The target is a GNAT family acetyltransferase from Bacteroidota.

Target sequence: MIIIKQIEMQDRLYKQEQDLRNRILLRPIGLPDHGWEMDDHKAWHFVAVEKDKVVGCVILVPLDQEHRSAQLKQMAVETTCQYKGIGRLLVEALLVFAKEKKFREITCHAQDTAILFYLKNGFEIYDEPFVEVGVPHHHMRIFLDAIPAY

Starting binder sequence: NQYVRELVEAASEYVDLVMSDPEEMKRAEYRARTFMYIVKYVAKGPLSEEDNEALREIYDKLSAALEEVLRSQ

Backbone model:
Amino acid sequence: MIIIKQIEMQDRLYKQEQDLRNRILLRPIGLPDHGWEMDDHKAWHFVAVEKDKVVGCVILVPLDQEHRSAQLKQMAVETTCQYKGIGRLLVEALLVFAKEKKFREITCHAQDTAILFYLKNGFEIYDEPFVEVGVPHHHMRIFLDAIPAY
Amino acid sequence: NQYVRELVEAASEYVDLVMSDPEEMKRAEYRARTFMYIVKYVAKGPLSEEDNEALREIYDKLSAALEEVLRSQ
Repeated sequence: MIIIKQIEMQDRLYKQEQDLRNRILLRPIGLPDHGWEMDDHKAWHFVAVEKDKVVGCVILVPLDQEHRSAQLKQMAVETTCQYKGIGRLLVEALLVFAKEKKFREITCHAQDTAILFYLKNGFEIYDEPFVEVGVPHHHMRIFLDAIPAY
Repeated sequence: NQYVRELVEAASEYVDLVMSDPEEMKRAEYRARTFMYIVKYVAKGPLSEEDNEALREIYDKLSAALEEVLRSQ
């Protein structure tokens, strides 16, 4: 049974979120642990929990002071859990929260191998591709304006 | 190839949605272009004749849908 939770950095599960990001996102490309935590204090954190273990995470970082646009970052799913739809559940929870906060647009950066995943979750490519950490990436976005904000 | 089947299925469902719903058609340009991009990206790999034909077929459907989308703007 997988439960999606929104957590704060003071939550005991935050350490597990950090560990997962280190294992899934940083170590495979040779970067030091904790290298991408500079926005964590501004972000809303979502974790997928199975039997008290964090098996997935994603964060939402506001891009402006008006909170009209935000970036989805740090998407990670435990490799042994890939076939359980965890990534989709995390994005769904993040988008529901973003609609409640009245964000109009959510963006992300996607490698070619992730494009279909985000596309199936309502994102689209926009703007020119770019290189990040030596790998081609695409700007992707989803507009939330078609759904009433409360 | 399982990934090809998933891509073709998702793209086919999207084309059906766009062609049947006027509100979806109004918003479809960039998502349709995104589907066309990933189909071409995948088609560069070593694939069976069956997979290549499926990708060509869905690309043609996406292209026709995009033409309708642009006409509706």

Every structure here is predicted, and every binding outcome is inferred from those predictions rather than measured.

## Candidate 1: Y30Q and T34S

In helix 2 of the starting binder, Tyr30 rests against target Glu124 and Tyr126, while Thr34 contacts target Leu119 and Ile125 and hydrogen-bonds to the Ile125 backbone. With Y30Q and T34S together, the design is expected to be a much stronger binder and becomes the incumbent. Gln30 keeps only the Glu124 contact, and Ser34 reproduces the threonine's interactions. Smaller side chains may sit more easily against this target loop, but neither mutation can be credited alone.

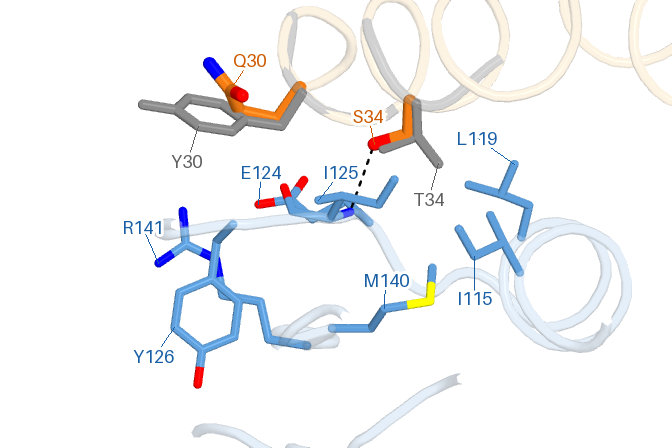
Y30Q and T34S near target Leu119, Glu124, Ile125 and Tyr126, with old side chains gray, new ones orange and target residues blue. Here and below, any dashes link polar atoms that lie close in one sampled model; a bond that most other predictions lack is treated as absent in the text.

## Candidate 2: I38L

I38L alters a helix 2 residue that touches target Ile115. The mutation is predicted to be helpful and is carried forward. Leu38 reaches target Ile115, Leu116 and Leu119, suggesting that its branching better fits this hydrophobic helix face. Elsewhere, the hydrogen bond to target Asp112 passes from binder Tyr37 to Tyr41, and binder Arg31 and Ser34 lose contact with target Glu124 and Leu119, respectively.

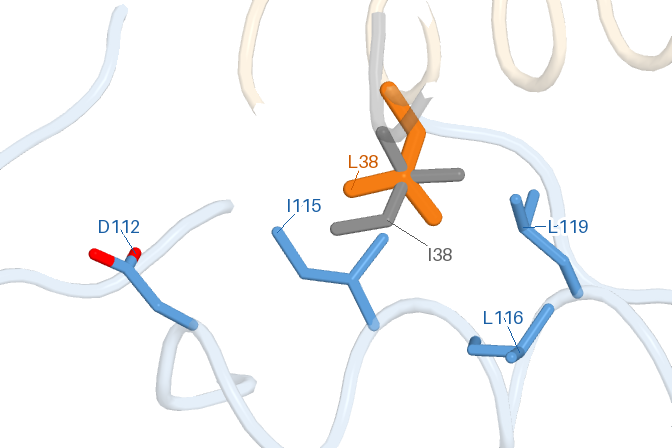
I38L beside target Asp112, Ile115, Leu116 and Leu119.

## Candidate 3: A32L

A32L enlarges a helix 2 alanine that has no consistent contact with the target. The change is predicted to be harmless but brings no gain, so the incumbent stands. Leu32 does not engage the target either, which probably explains the result.

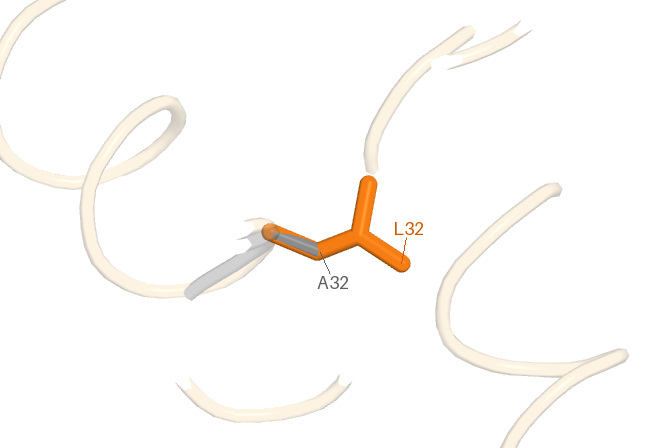
A32L, with no target residue close enough to draw.

## Candidate 4: L38F

L38F puts an aromatic ring where binder Leu38 meets target Ile115, Leu116 and Leu119. This candidate is a poorer predicted binder and is set aside. Phe38 touches the same residues, but binder Arg27 loses its hydrogen bond to the backbone of target Ala146. The bulkier ring may shift how helix 2 sits.

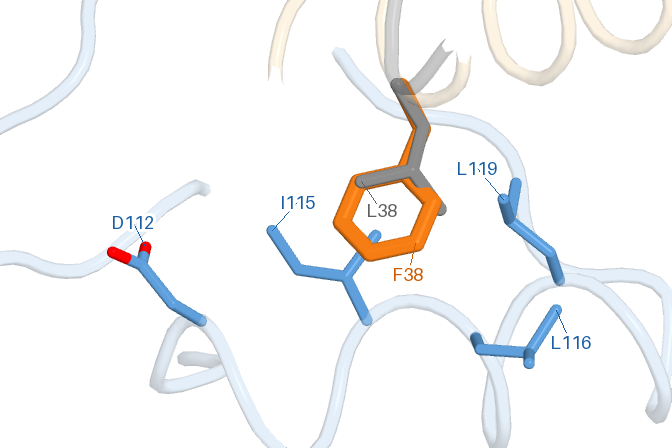
L38F beside target Asp112, Ile115, Leu116 and Leu119.

## Candidate 5: R31N

Binder Arg31, in helix 2, hydrogen-bonds to the backbone of target Leu119 and lies against Gly122. R31N is predicted to be very harmful and is not kept. Asn31 only grazes target Gly122, Phe123 and Glu124. Although asparagine can donate a hydrogen bond, it appears too short to reach the same backbone.

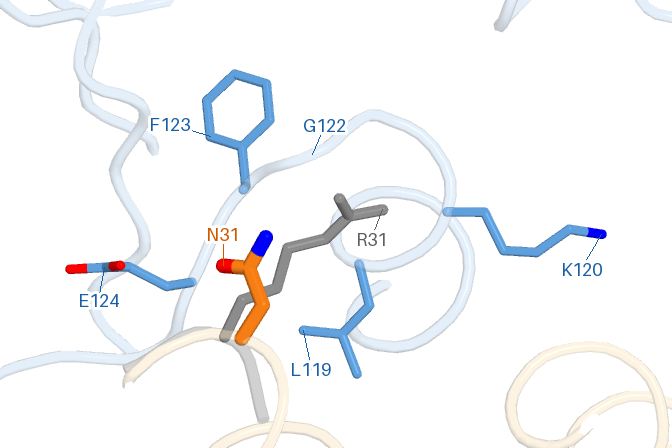
R31N near target Leu119, Gly122, Phe123 and Glu124.

## Candidate 6: R27D

R27D reverses the charge of a helix 2 residue that touches target Ala146 and hydrogen-bonds to its backbone. The result is expected to be a weaker binder, so Arg27 stays. Asp27 contacts target Phe143 and Ala146 but lacks the hydrogen bond, and nearby target Glu124 probably repels it.

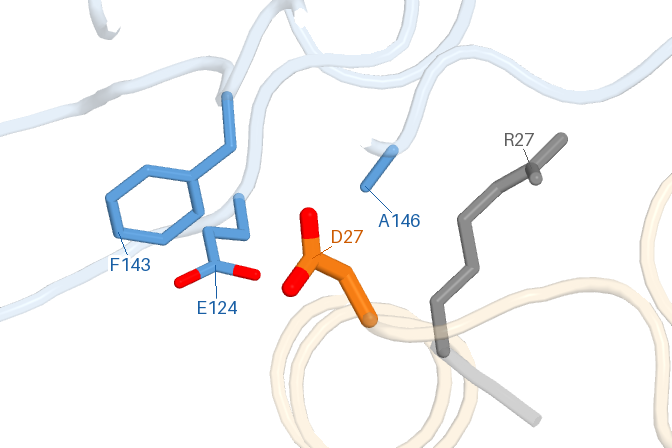
R27D near target Glu124, Phe143 and Ala146.

## Candidate 7: R31W

R31W replaces the binder arginine that bonds to the target's Leu119 backbone and touches Gly122. The candidate is a far poorer predicted binder and is dropped. Trp31 retains only the Gly122 contact, and binder Arg27 also loses its bond to target Ala146. A rigid indole seems unable to place a hydrogen-bond donor as arginine does.

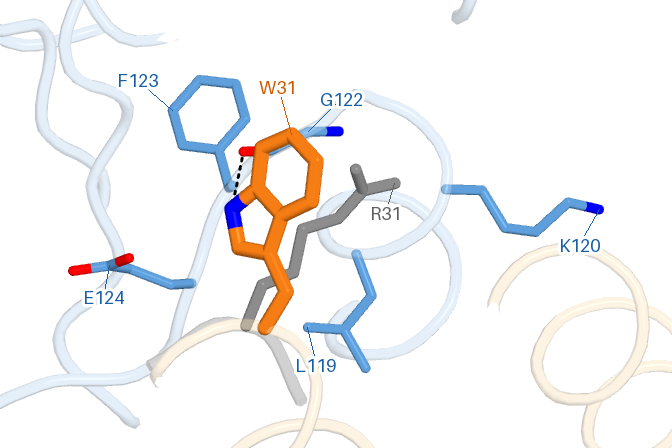
R31W alongside target Leu119, Lys120 and Gly122.

## Candidate 8: R31F

With R31F, phenylalanine takes the place of the same arginine next to target Leu119 and Gly122. This design is expected to be a much weaker binder, and the incumbent keeps Arg31. The complex cannot be modelled reliably, so new contacts are unknown. Losing the backbone hydrogen bond is a plausible cause, since this side chain has no donor.

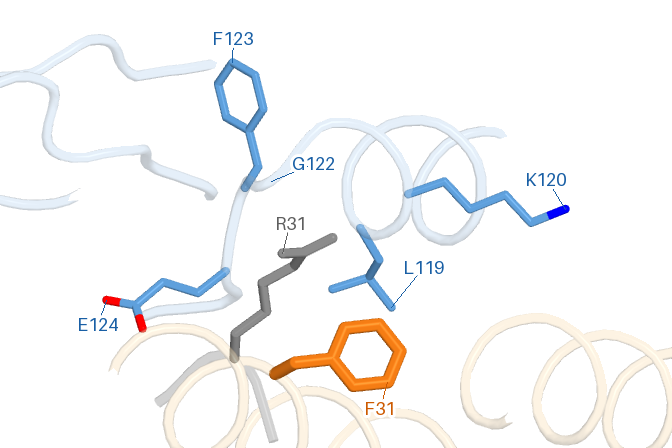
R31F with target Leu119, Gly122 and Glu124.

## Candidate 9: S34K

Binder Ser34 sits against target Glu124 and Ile125 and hydrogen-bonds to the Ile125 backbone. Lengthening it through S34K is predicted to be severely harmful, and the serine remains. No dependable binding arrangement emerges. Lysine is probably too long for a spot where helix 2 closely approaches the target's main chain.

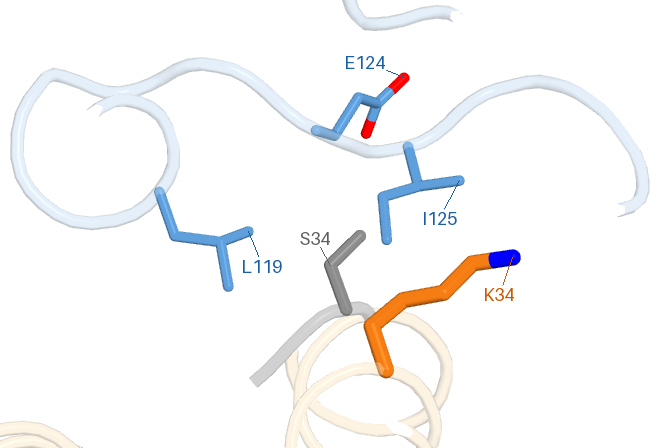
S34K with target Leu119, Glu124 and Ile125.

## Candidate 10: A10D

A10D adds a negative charge in helix 1, where binder Ala10 touches target Lys120. It gives a poorer predicted binder and is not adopted. Asp10 contacts target Leu116 and forms a salt bridge with Lys120, so the contacts alone do not explain the decline. Stripping water from a carboxylate beside a leucine may cost more than the bridge returns.

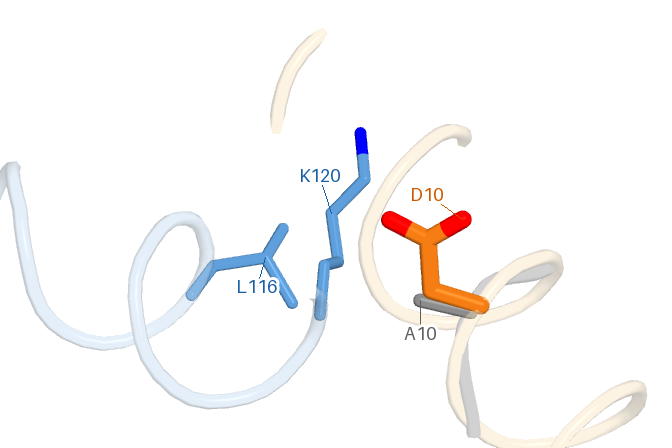
A10D beside target Leu116 and Lys120.

## Candidate 11: S34I

S34I removes the binder hydroxyl that bonds to the backbone of target Ile125, next to Glu124. The candidate is expected to be a far weaker binder and is discarded. Its placement on the target is uncertain. Isoleucine's side chain cannot hydrogen-bond and, like lysine's, may crowd a site that accepts serine or threonine.

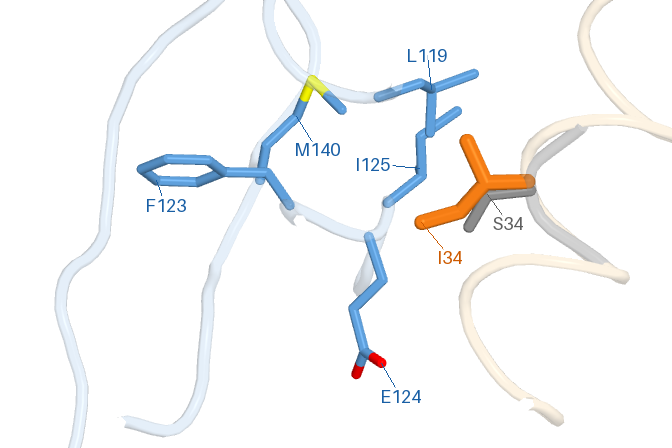
S34I laid onto the incumbent's pose, near target Leu119, Phe123, Glu124, Ile125 and Met140.

## Candidate 12: F35D

Binder Phe35, in helix 2, leans on target Leu119. F35D is predicted to be highly harmful, leaving the incumbent in place. The model offers no trustworthy pose, but a short, charged side chain is likely a poor partner for the leucine that the ring covers.

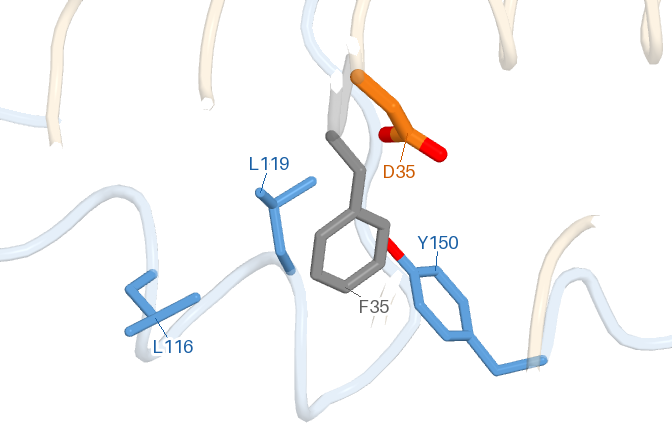
F35D with target Leu116, Leu119 and Tyr150.

## Candidate 13: Y41K

Y41K changes a helix 2 tyrosine that touches and hydrogen-bonds to target Asp112. This candidate is a better predicted binder and takes over as the incumbent. Lys41 stays against Asp112 and forms a salt bridge with it, suggesting that this carboxylate prefers a positive partner to a neutral hydroxyl.

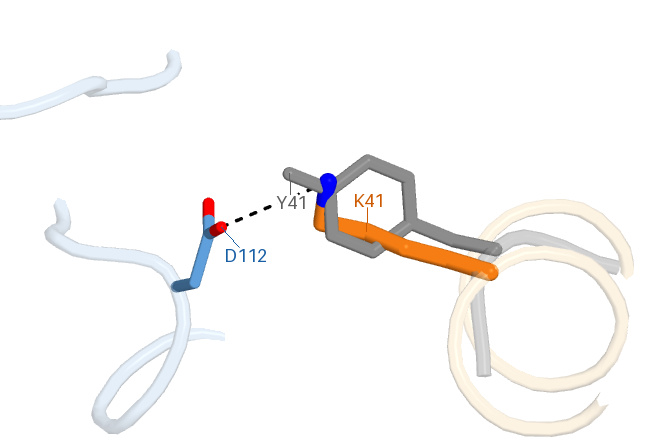
Y41K beside target Asp112.

## Candidate 14: S12E

S12E introduces an acid at a helix 1 position with no persistent target contact. Predicted binding is essentially unchanged, and the mutation is not retained. Glu12 also stays clear of the target, so its charge presumably faces solvent.

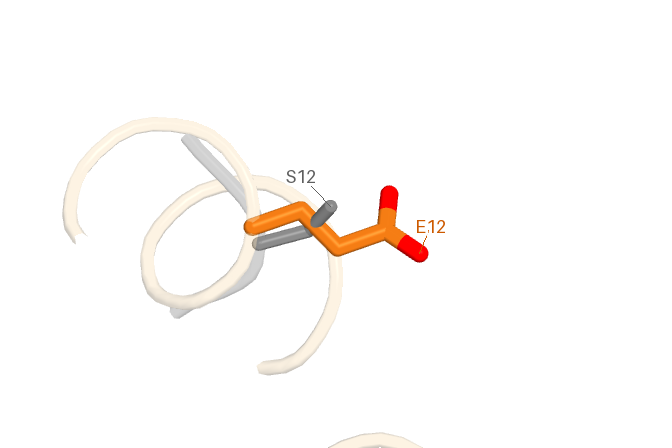
S12E, with no target residue near enough to show.

## Candidate 15: K41R

K41R swaps the binder lysine paired with target Asp112 for another basic residue. The swap is predicted to be harmless without being helpful, so Lys41 stays. Arg41 packs less against Asp112 but preserves the salt bridge, which suggests that charge matters more than exact shape here.

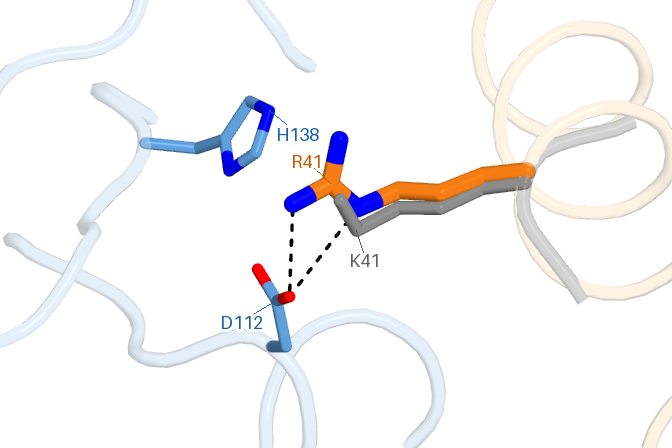
K41R near target Asp112 and His138.

## Candidate 16: F35L

F35L trades the binder ring on target Leu119 for a smaller hydrophobic group. It is expected to yield a weaker binder and is passed over. Leu35 still touches Leu119, and binder Arg31 gains a contact with target Glu124. These contacts reveal no clear cause, though leucine may bury less surface than phenylalanine.

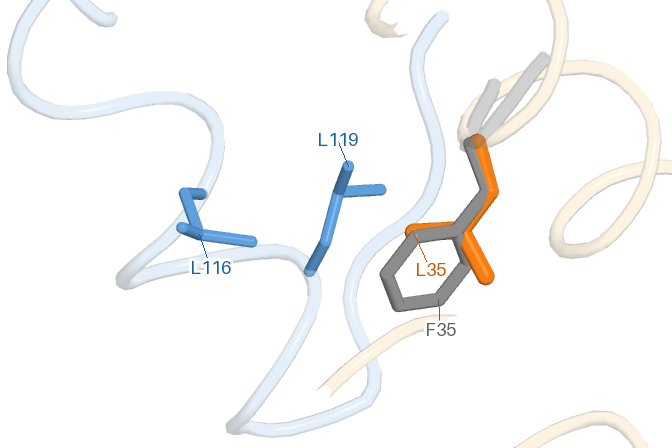
F35L beside target Leu116 and Leu119.

## Candidate 17: F35W

F35W enlarges the binder's aromatic side chain at target Leu119. The candidate is a comparable predicted binder, and the incumbent holds. Trp35 spreads across target Leu116, Leu119 and Lys120, while binder Arg31 loses its hydrogen bond to the Leu119 backbone. The gain and the loss may cancel.

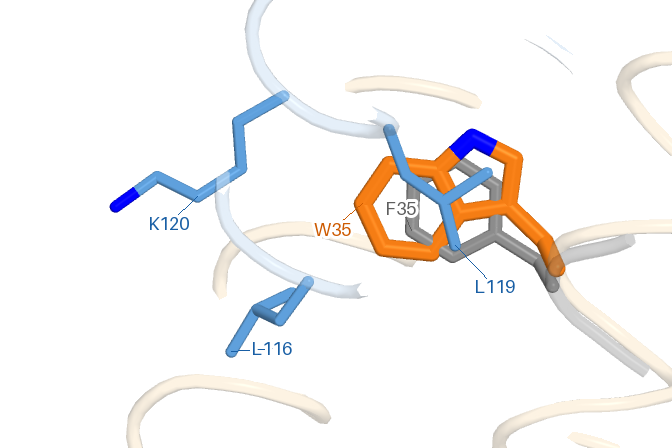
F35W beside target Leu116, Leu119 and Lys120.

## The final design and the target's preferences

The best design overall is candidate 13, which carries Y30Q, T34S, I38L and Y41K. It is expected to be a much stronger binder than the start, and its interface is predicted with confidence.

Final binder sequence: NQYVRELVEAASEYVDLVMSDPEEMKRAEQRARSFMYLVKKVAKGPLSEEDNEALREIYDKLSAALEEVLRSQ

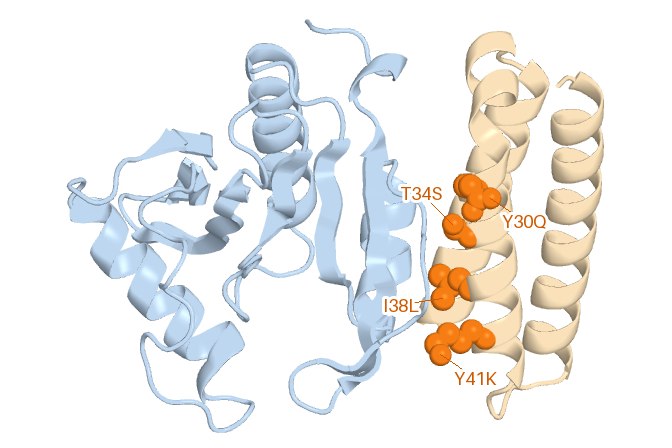
The final complex, with the target pale blue, the binder pale orange and side chains that differ from the start as orange spheres.

The predictions favor a binder that covers the target's hydrophobic Ile115, Leu116 and Leu119 and makes polar contacts around them. Helix 2 does most of this work, with leucine at 38 and an aromatic ring at 35 covering the patch. Arginine at 31 and a small hydroxyl side chain at 34 bond to the target backbone at Leu119 and Ile125, and lysine or arginine at 41 pairs with target Asp112. Binder Gln30 touches target Glu124, and binder Tyr37, never varied, hydrogen-bonds to target His138. From helix 1, Tyr3, Glu6, Leu7 and Ala10 together cover target Leu116 and Lys120, with Glu6 forming a salt bridge to the lysine.

The predictions most strongly disfavor asparagine or aromatic rings at binder position 31, bulky side chains at 34 and aspartate at 35. They also weigh against aspartate at 10 or 27, leucine at 35, and isoleucine or phenylalanine at 38, so an added contact or salt bridge is not enough unless the side chain also suits its surroundings.